Engineer: Which surface of this KTSC domain-containing protein from Enterobacteriaceae does the nanobody cover?

Target: MKRHPVQSKTFKSAGYDPTCSIMEIEYANGRVEQFLGVPAKTWQTFLMSNEKESWFSNNIKSSFFKVAVS

Starting nanobody: EVQLVESGGGVVQPGRSLRLSCAASGFTVSSNRMSWVRQAPGKGLEWIGDIQKDGTINYNPSLKSLVTISRDDSTNTLYLQMNSLRAEDTAIYYCAKYMGTGDDNDQLWGKGTLVTVSS

The predicted pose of the binder on its target:
Amino acid sequence: MKRHPVQSKTFKSAGYDPTCSIMEIEYANGRVEQFLGVPAKTWQTFLMSNEKESWFSNNIKSSFFKVAVS
Amino acid sequence: EVQLVESGGGVVQPGRSLRLSCAASGFTVSSNRMSWVRQAPGKGLEWIGDIQKDGTINYNPSLKSLVTISRDDSTNTLYLQMNSLRAEDTAIYYCAKYMGTGDDNDQLWGKGTLVTVSS
């Protein structure tokens, strides 16, 4: 999955695959996690959020299955 | 004691249908959010869909016309119906239960059942 840099203290990069319905996050420490079943609209809202860290915690981390990639 | 066991996989010809089962032990399927996920050989995960506690079903838009998720409370079993199977549907199919708390949630996965679509 291709990831793009994001401006955040917590996140280094983020990506989304609409075919698989999977969002991927690379953390600043280099860990990578995938979140399953994320709708495209939820991804778009994350991208547009000015408070990505809190928005992610409240709307993605708590709501979707998580798989560690690395 | 909490377990998920998938079954119903095997070798099938293209164009055929197959129903996979996910038998749950130690909890009630209808009281939990449940999901189907698959992984083709050498590929990443692909989310198929989920069923919410209230019975609402969400599908991956790319698979919506090909699959149907259901559950049977009397047998405590989750099902995945797949139609018009193609070679690209060859994968290990997993059911999963969302454990559902904060940053350290455990997610319970079955061991998977292999579906091979081959002529």

Analyst: A patch of strands and loops, including target Leu36, Phe65 and Val67. Numbering is sequential along each chain, and residues belong to the nanobody unless marked as the target's. All structures and outcomes here are computed, with no lab measurement behind them.

Engineer: Tyr98 in CDR3 rests against target Phe65 and hydrogen-bonds to the backbone of target Ser62. Predict the consequence of Y98Q for engagement.

Analyst: No change is predicted. Glutamine keeps only the packing, so the bond seems dispensable here.

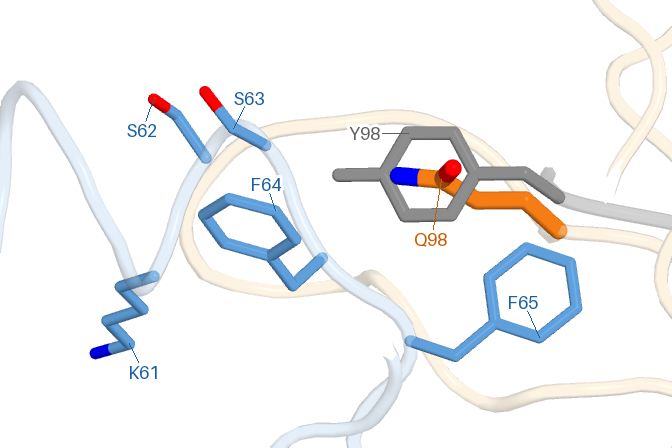
Y98Q, with the old side chain gray, the new one orange and target Lys61 to Phe65 blue. These views use one predicted model apiece and draw its polar contacts as dashes; the description keeps to bonds found in a majority of the models.

Engineer: Arg33 in CDR1 hydrogen-bonds to target Ser63's backbone and touches target Phe65. R33T would impair recognition. True?

Analyst: Not true; predicted recognition stays steady. Threonine makes no lasting contact, so other contacts presumably suffice in this design.

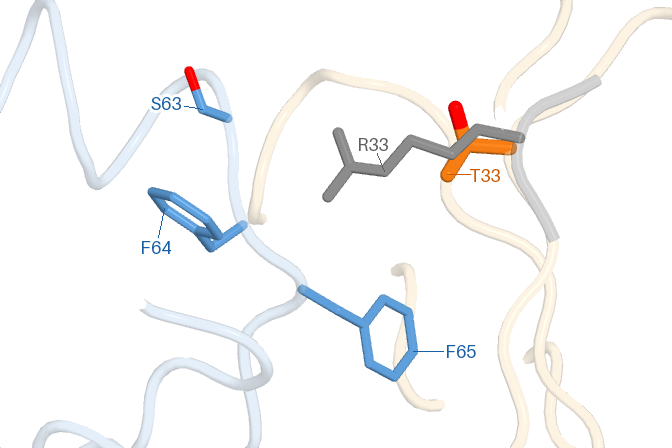
R33T beside target Ser63 to Phe65.

Engineer: Ser35 in CDR1 lies against target Phe65, as does Tyr98. Is binding stronger or weaker with S35Y and Y98F?

Analyst: Far weaker in the prediction, with no reliable pose. Tyrosine may crowd position 35, though neither mutation is isolated.

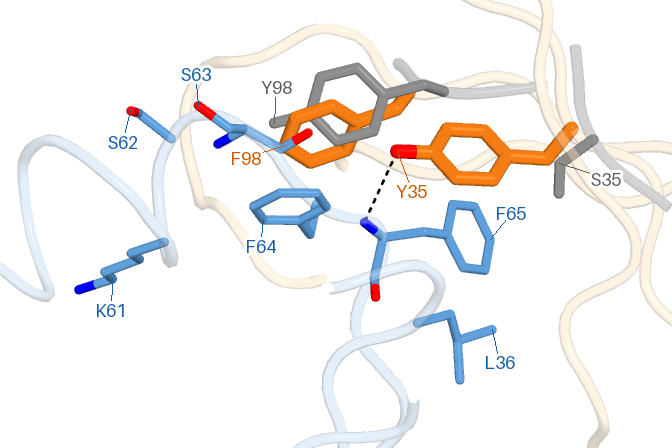
S35Y and Y98F near target Leu36 and Phe65.

Engineer: Gln52 in CDR2 has no stable contact. What does Q52F do to binding alongside Y98L, next to target Phe65?

Analyst: Nothing notable is predicted, and the start remains the baseline. Phe52 finds no partner, while Leu98 keeps the packing, which again seems enough.

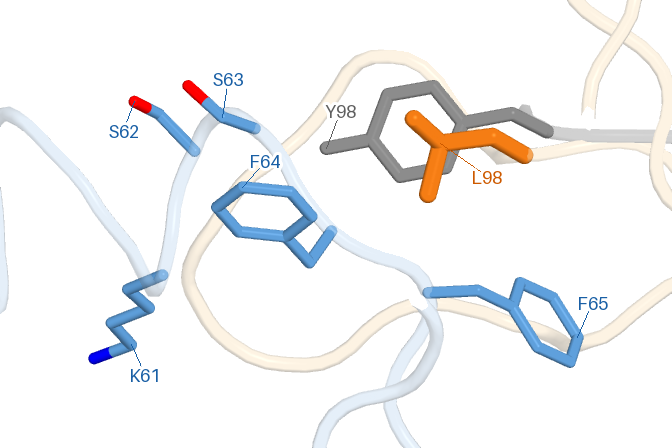
Y98L beside target Lys61 to Phe65.

Engineer: Gly100 in CDR3 has no regular target partner. How would G100P affect engagement?

Analyst: Stronger engagement is predicted, and this mutant becomes the baseline. Proline makes no lasting contact either, but its ring restricts the backbone and may steady a useful loop shape.

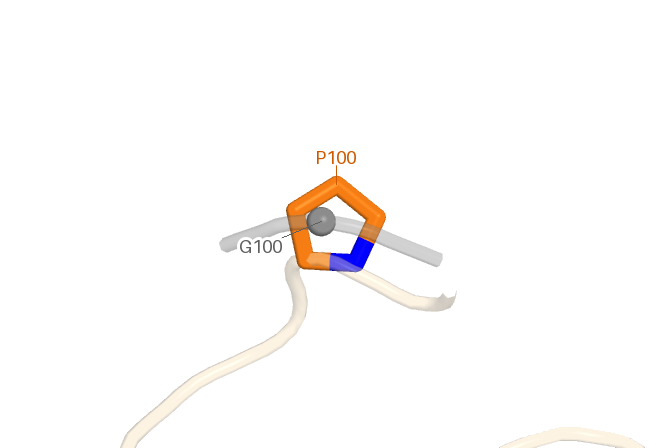
G100P, with no target residue close enough to draw.

Engineer: In this baseline, Asp103 in CDR3 forms a salt bridge with target Lys61 and a backbone hydrogen bond to target Lys66. Would D103G impair recognition?

Analyst: Yes, predicted recognition is impaired. Glycine loses those contacts, and framework Trp109 leaves target Val67. Added flexibility may unsettle the loop.

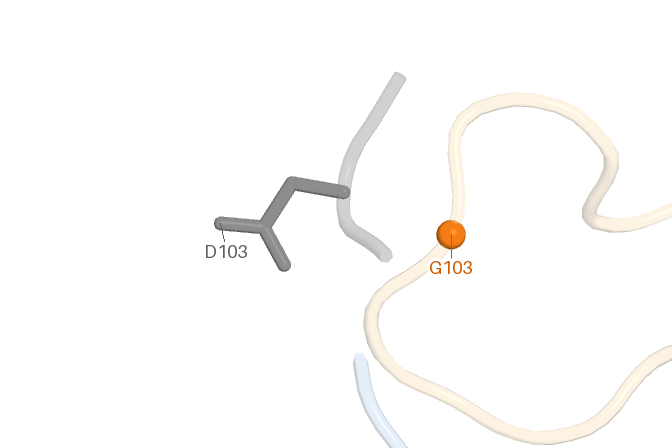
D103G, with the old binder overlaid on the new pose.

Engineer: D103N replaces that same partner of target Lys61 with a neutral amide. Stronger or weaker?

Analyst: Neither; predicted binding is about equal, so Asp103 stays. Asparagine only grazes target Lys61, but Asp104 gains a salt bridge with target Lys66, which may compensate.

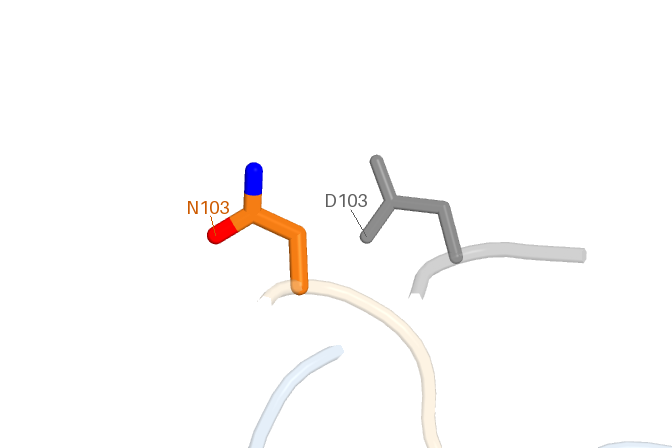
D103N, with the old binder overlaid on the new pose.

Engineer: Gln52 still lacks a steady partner. What does Q52F alone do?

Analyst: It strengthens predicted binding and joins the baseline. Phe52 makes no stable contact, so the contacts don't explain the gain. Its earlier neutral showing comes with Leu98 and without Pro100.

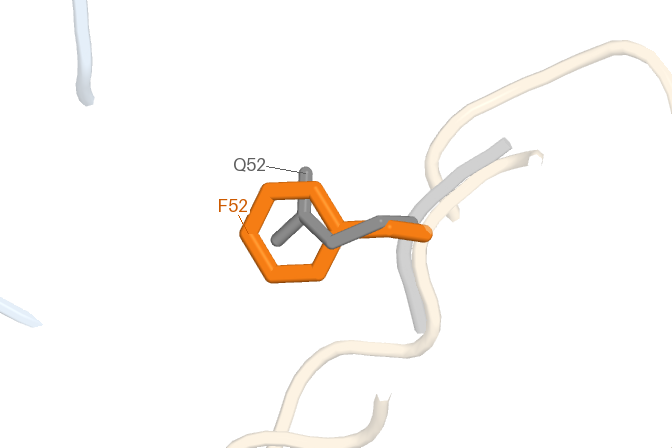
Q52F, with no target residue close enough to draw.

Engineer: Ala96 in CDR3 sits against target Phe65, and Arg33 bonds to target Ser63. Predict the consequence of R33L with A96Y.

Analyst: Much weaker engagement is expected, and no dependable pose emerges. Tyrosine may not fit alanine's space, and leucine cannot make arginine's bond; either could be responsible.

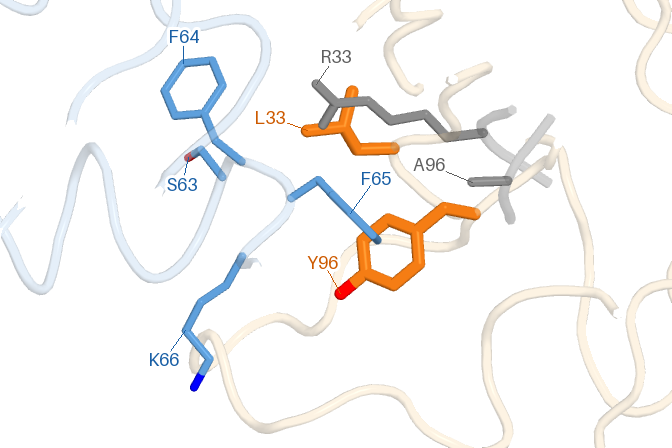
R33L and A96Y near target Ser63 to Lys66.

Engineer: Lys97 in CDR3 grazes target Phe65. Tyr98 now lies along target Ser63 to Phe65, bonding to the backbones of target Ser62 and Phe64. K97S with Y98A would impair recognition. True?

Analyst: Not true; predicted recognition improves, and both enter the baseline. Ser97 still grazes target Phe65, and Ala98 rests against it. Asp104 now reaches target Ser62, and Gln107 bonds to target Lys66's backbone. Smaller side chains may let CDR3 settle better, though neither mutation earns separate credit.

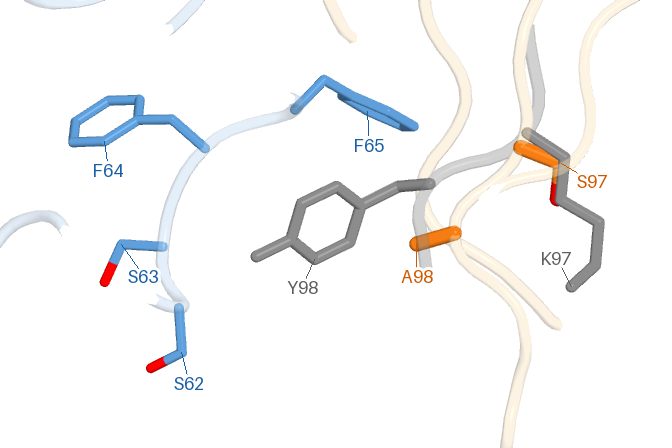
K97S and Y98A beside target Ser62 to Phe65.

Engineer: S35R replaces the small serine against target Phe65. Stronger or weaker?

Analyst: Far weaker, by prediction, with no trustworthy pose. A long, charged side chain probably fits poorly beside that aromatic ring.

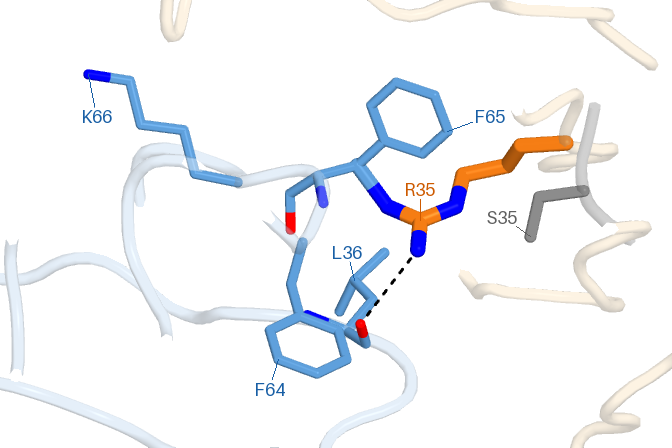
S35R near target Leu36 and Phe64 to Lys66.

Engineer: Ala96 and Ala98 both touch target Phe65. What do A96P and A98L do together?

Analyst: They weaken predicted binding. Both still meet that ring, but Arg33 loses it and Asp104 leaves target Ser62. Leucine's bulk or proline's rigidity may shift the loop.

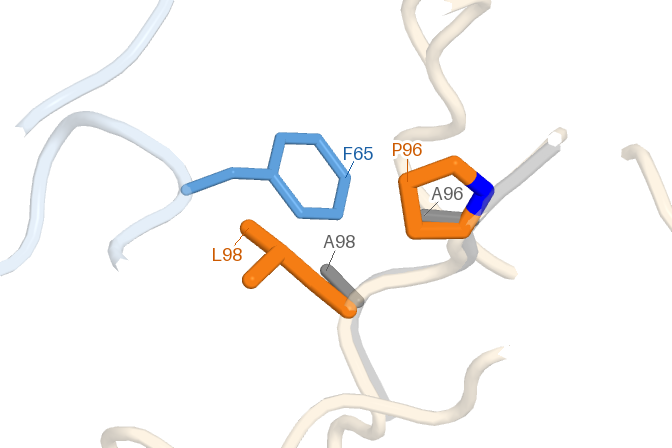
A96P and A98L beside target Phe65.

Engineer: Arg33 contacts target Ser63 and Phe65 in the baseline. Predict the consequence of R33M.

Analyst: Much weaker engagement is predicted. Methionine keeps the packing without the hydrogen bond, and Asp104 loses target Ser62. Given the neutral R33T, arginine's bond may matter more once Tyr98's bonds are gone.

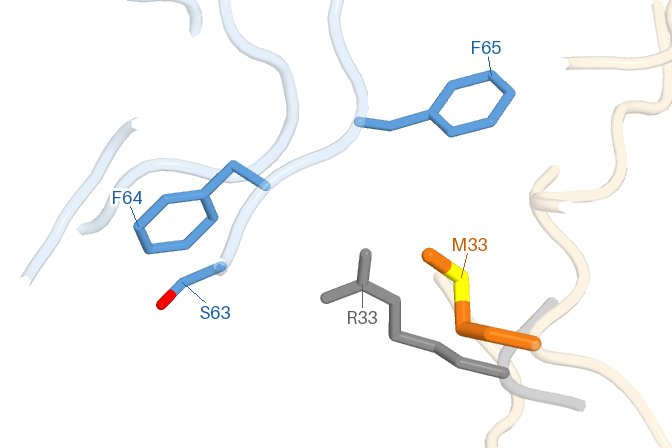
R33M beside target Ser63 to Phe65.

Engineer: S35W, at serine's contact with target Phe65, would impair recognition. True?

Analyst: True, and the predicted loss is large. Tryptophan touches the ring, but Trp109 loses target Leu36 and Asp104 loses target Ser62. Its bulk probably wedges the surfaces apart.

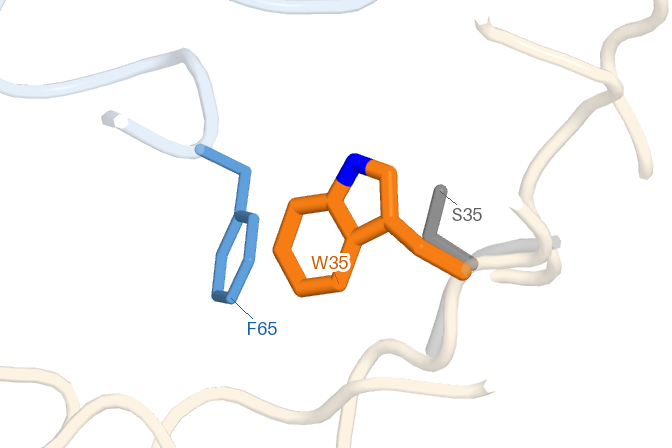
S35W beside target Phe65.

Engineer: Val29 in CDR1 has no lasting contact, while Ala98 meets target Phe65. Stronger or weaker with V29I and A98L?

Analyst: Weaker, as modelled. Ile29 finds no partner, Leu98 keeps the packing, and Asp104 leaves target Ser62. Both A98L mutants share that loss, hinting that leucine suits this loop less than the starting one.

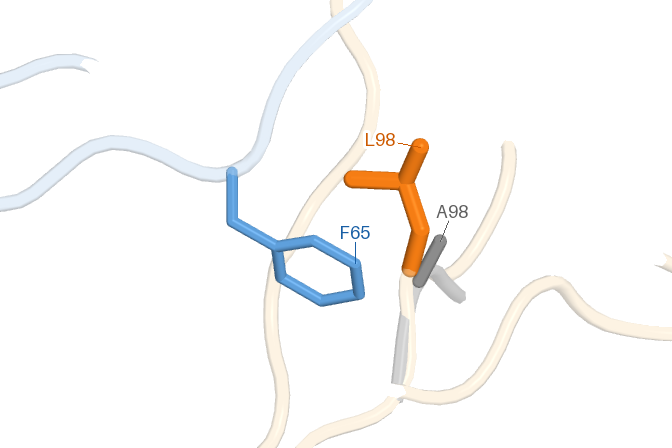
A98L beside target Phe65.

Engineer: Arg33 bonds to target Ser63, and Ser97 brushes target Phe65. What does R33Y with S97D do?

Analyst: It greatly weakens predicted binding and leaves the pose uncertain. Losing arginine or adding a negative charge near the ring could each contribute.

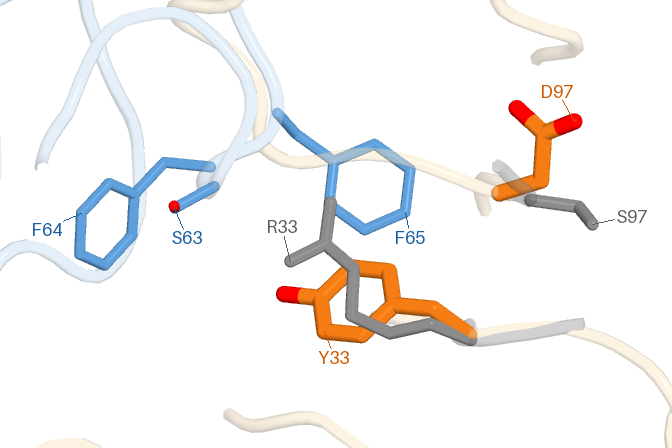
R33Y and S97D overlaid on the earlier pose, near target Ser63 to Phe65.

Engineer: At those same contacts with target Ser63 and Phe65, predict the consequence of R33F with S97V.

Analyst: Weaker engagement is expected. Phe33 meets target Phe65 and Val97 brushes it, but arginine's bond is gone. Nanobody Ser62 loses its bond to target Thr19, and Asp104 leaves target Ser62. Nonpolar packing seems a poor substitute.

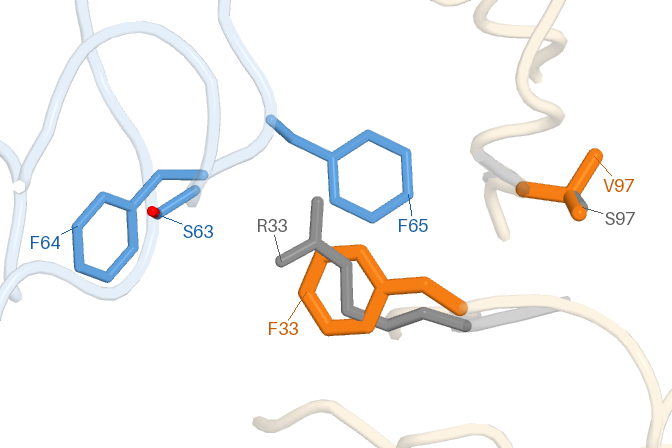
R33F and S97V near target Ser63 to Phe65.

Engineer: Asp104 in CDR3 leans on target Ser62, next to Arg33's bond with target Ser63. R33L with D104G would impair recognition. True?

Analyst: True; predicted recognition falls sharply. Leu33 keeps only target Phe65, Gly104 has no steady contact, and nanobody Ser62 loses its bond to target Thr19. Lost bonds and a looser loop may both count.

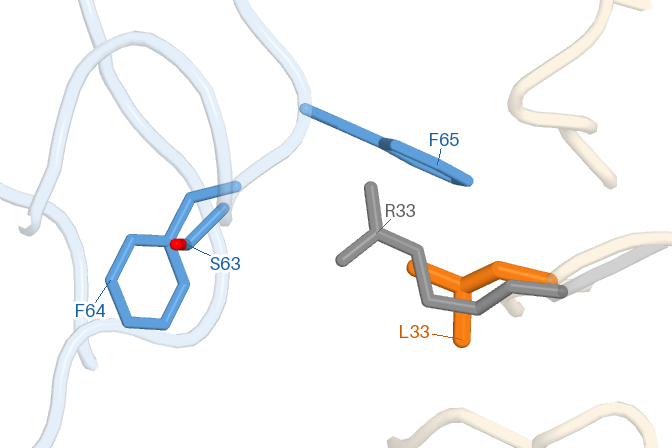
R33L beside target Ser63 to Phe65.

Engineer: Asp50 in CDR2 just reaches target Phe65, where Ala98 rests. Stronger or weaker with D50R and A98I?

Analyst: Weaker, in the prediction. Arg50 bonds to target Gly37's backbone and touches target Phe64. Ile98 keeps target Phe65, but Arg33 loses it, so the larger residues may displace a useful contact.

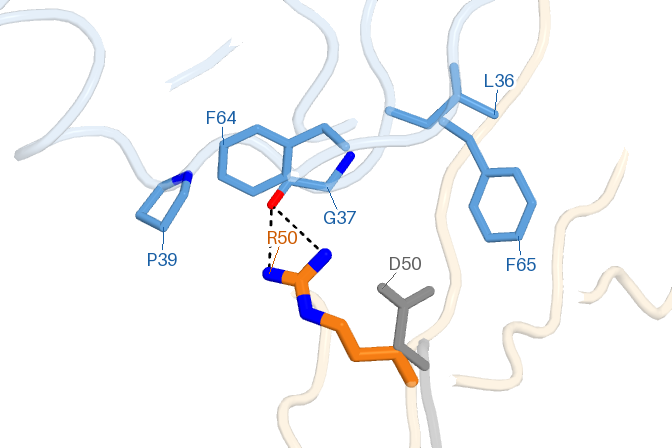
D50R near target Leu36, Gly37, Pro39, Phe64 and Phe65.

Engineer: Which design ranks highest overall?

Analyst: The one carrying Q52F, K97S, Y98A and G100P, predicted to bind far better than the start, with a confidently modelled interface.

Its sequence: EVQLVESGGGVVQPGRSLRLSCAASGFTVSSNRMSWVRQAPGKGLEWIGDIFKDGTINYNPSLKSLVTISRDDSTNTLYLQMNSLRAEDTAIYYCASAMPTGDDNDQLWGKGTLVTVSS

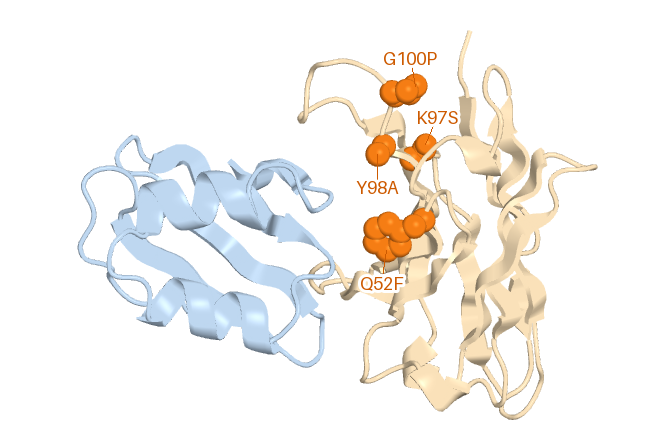
The final complex, with the target pale blue, the binder pale orange and the mutated side chains as orange spheres.

Engineer: What does this target want from a binder?

Analyst: The predictions favor a close fit around target Phe65: small residues at 35, 96 and 98, with Ser97 accompanying Ala98, and Arg33 bonding to target Ser63's backbone. They also favor Pro100 and Phe52, despite their lack of steady contacts. Asp104 meets target Ser62, while Asn105 and Gln107 hydrogen-bond to target Lys66.

The framework, unchanged in these mutants, supplies the rest. Hydrophobic Val37, Leu45, Trp47 and Trp109 cover target Leu36 and Val67, while Trp47, Asn60 and nanobody Ser62 bond to the target backbone at Thr19 and Cys20.

The predictions argue against bulk at 35, glycine at 103 and, once Ala98 is in place, replacing Arg33 or, less certainly, enlarging 98 again.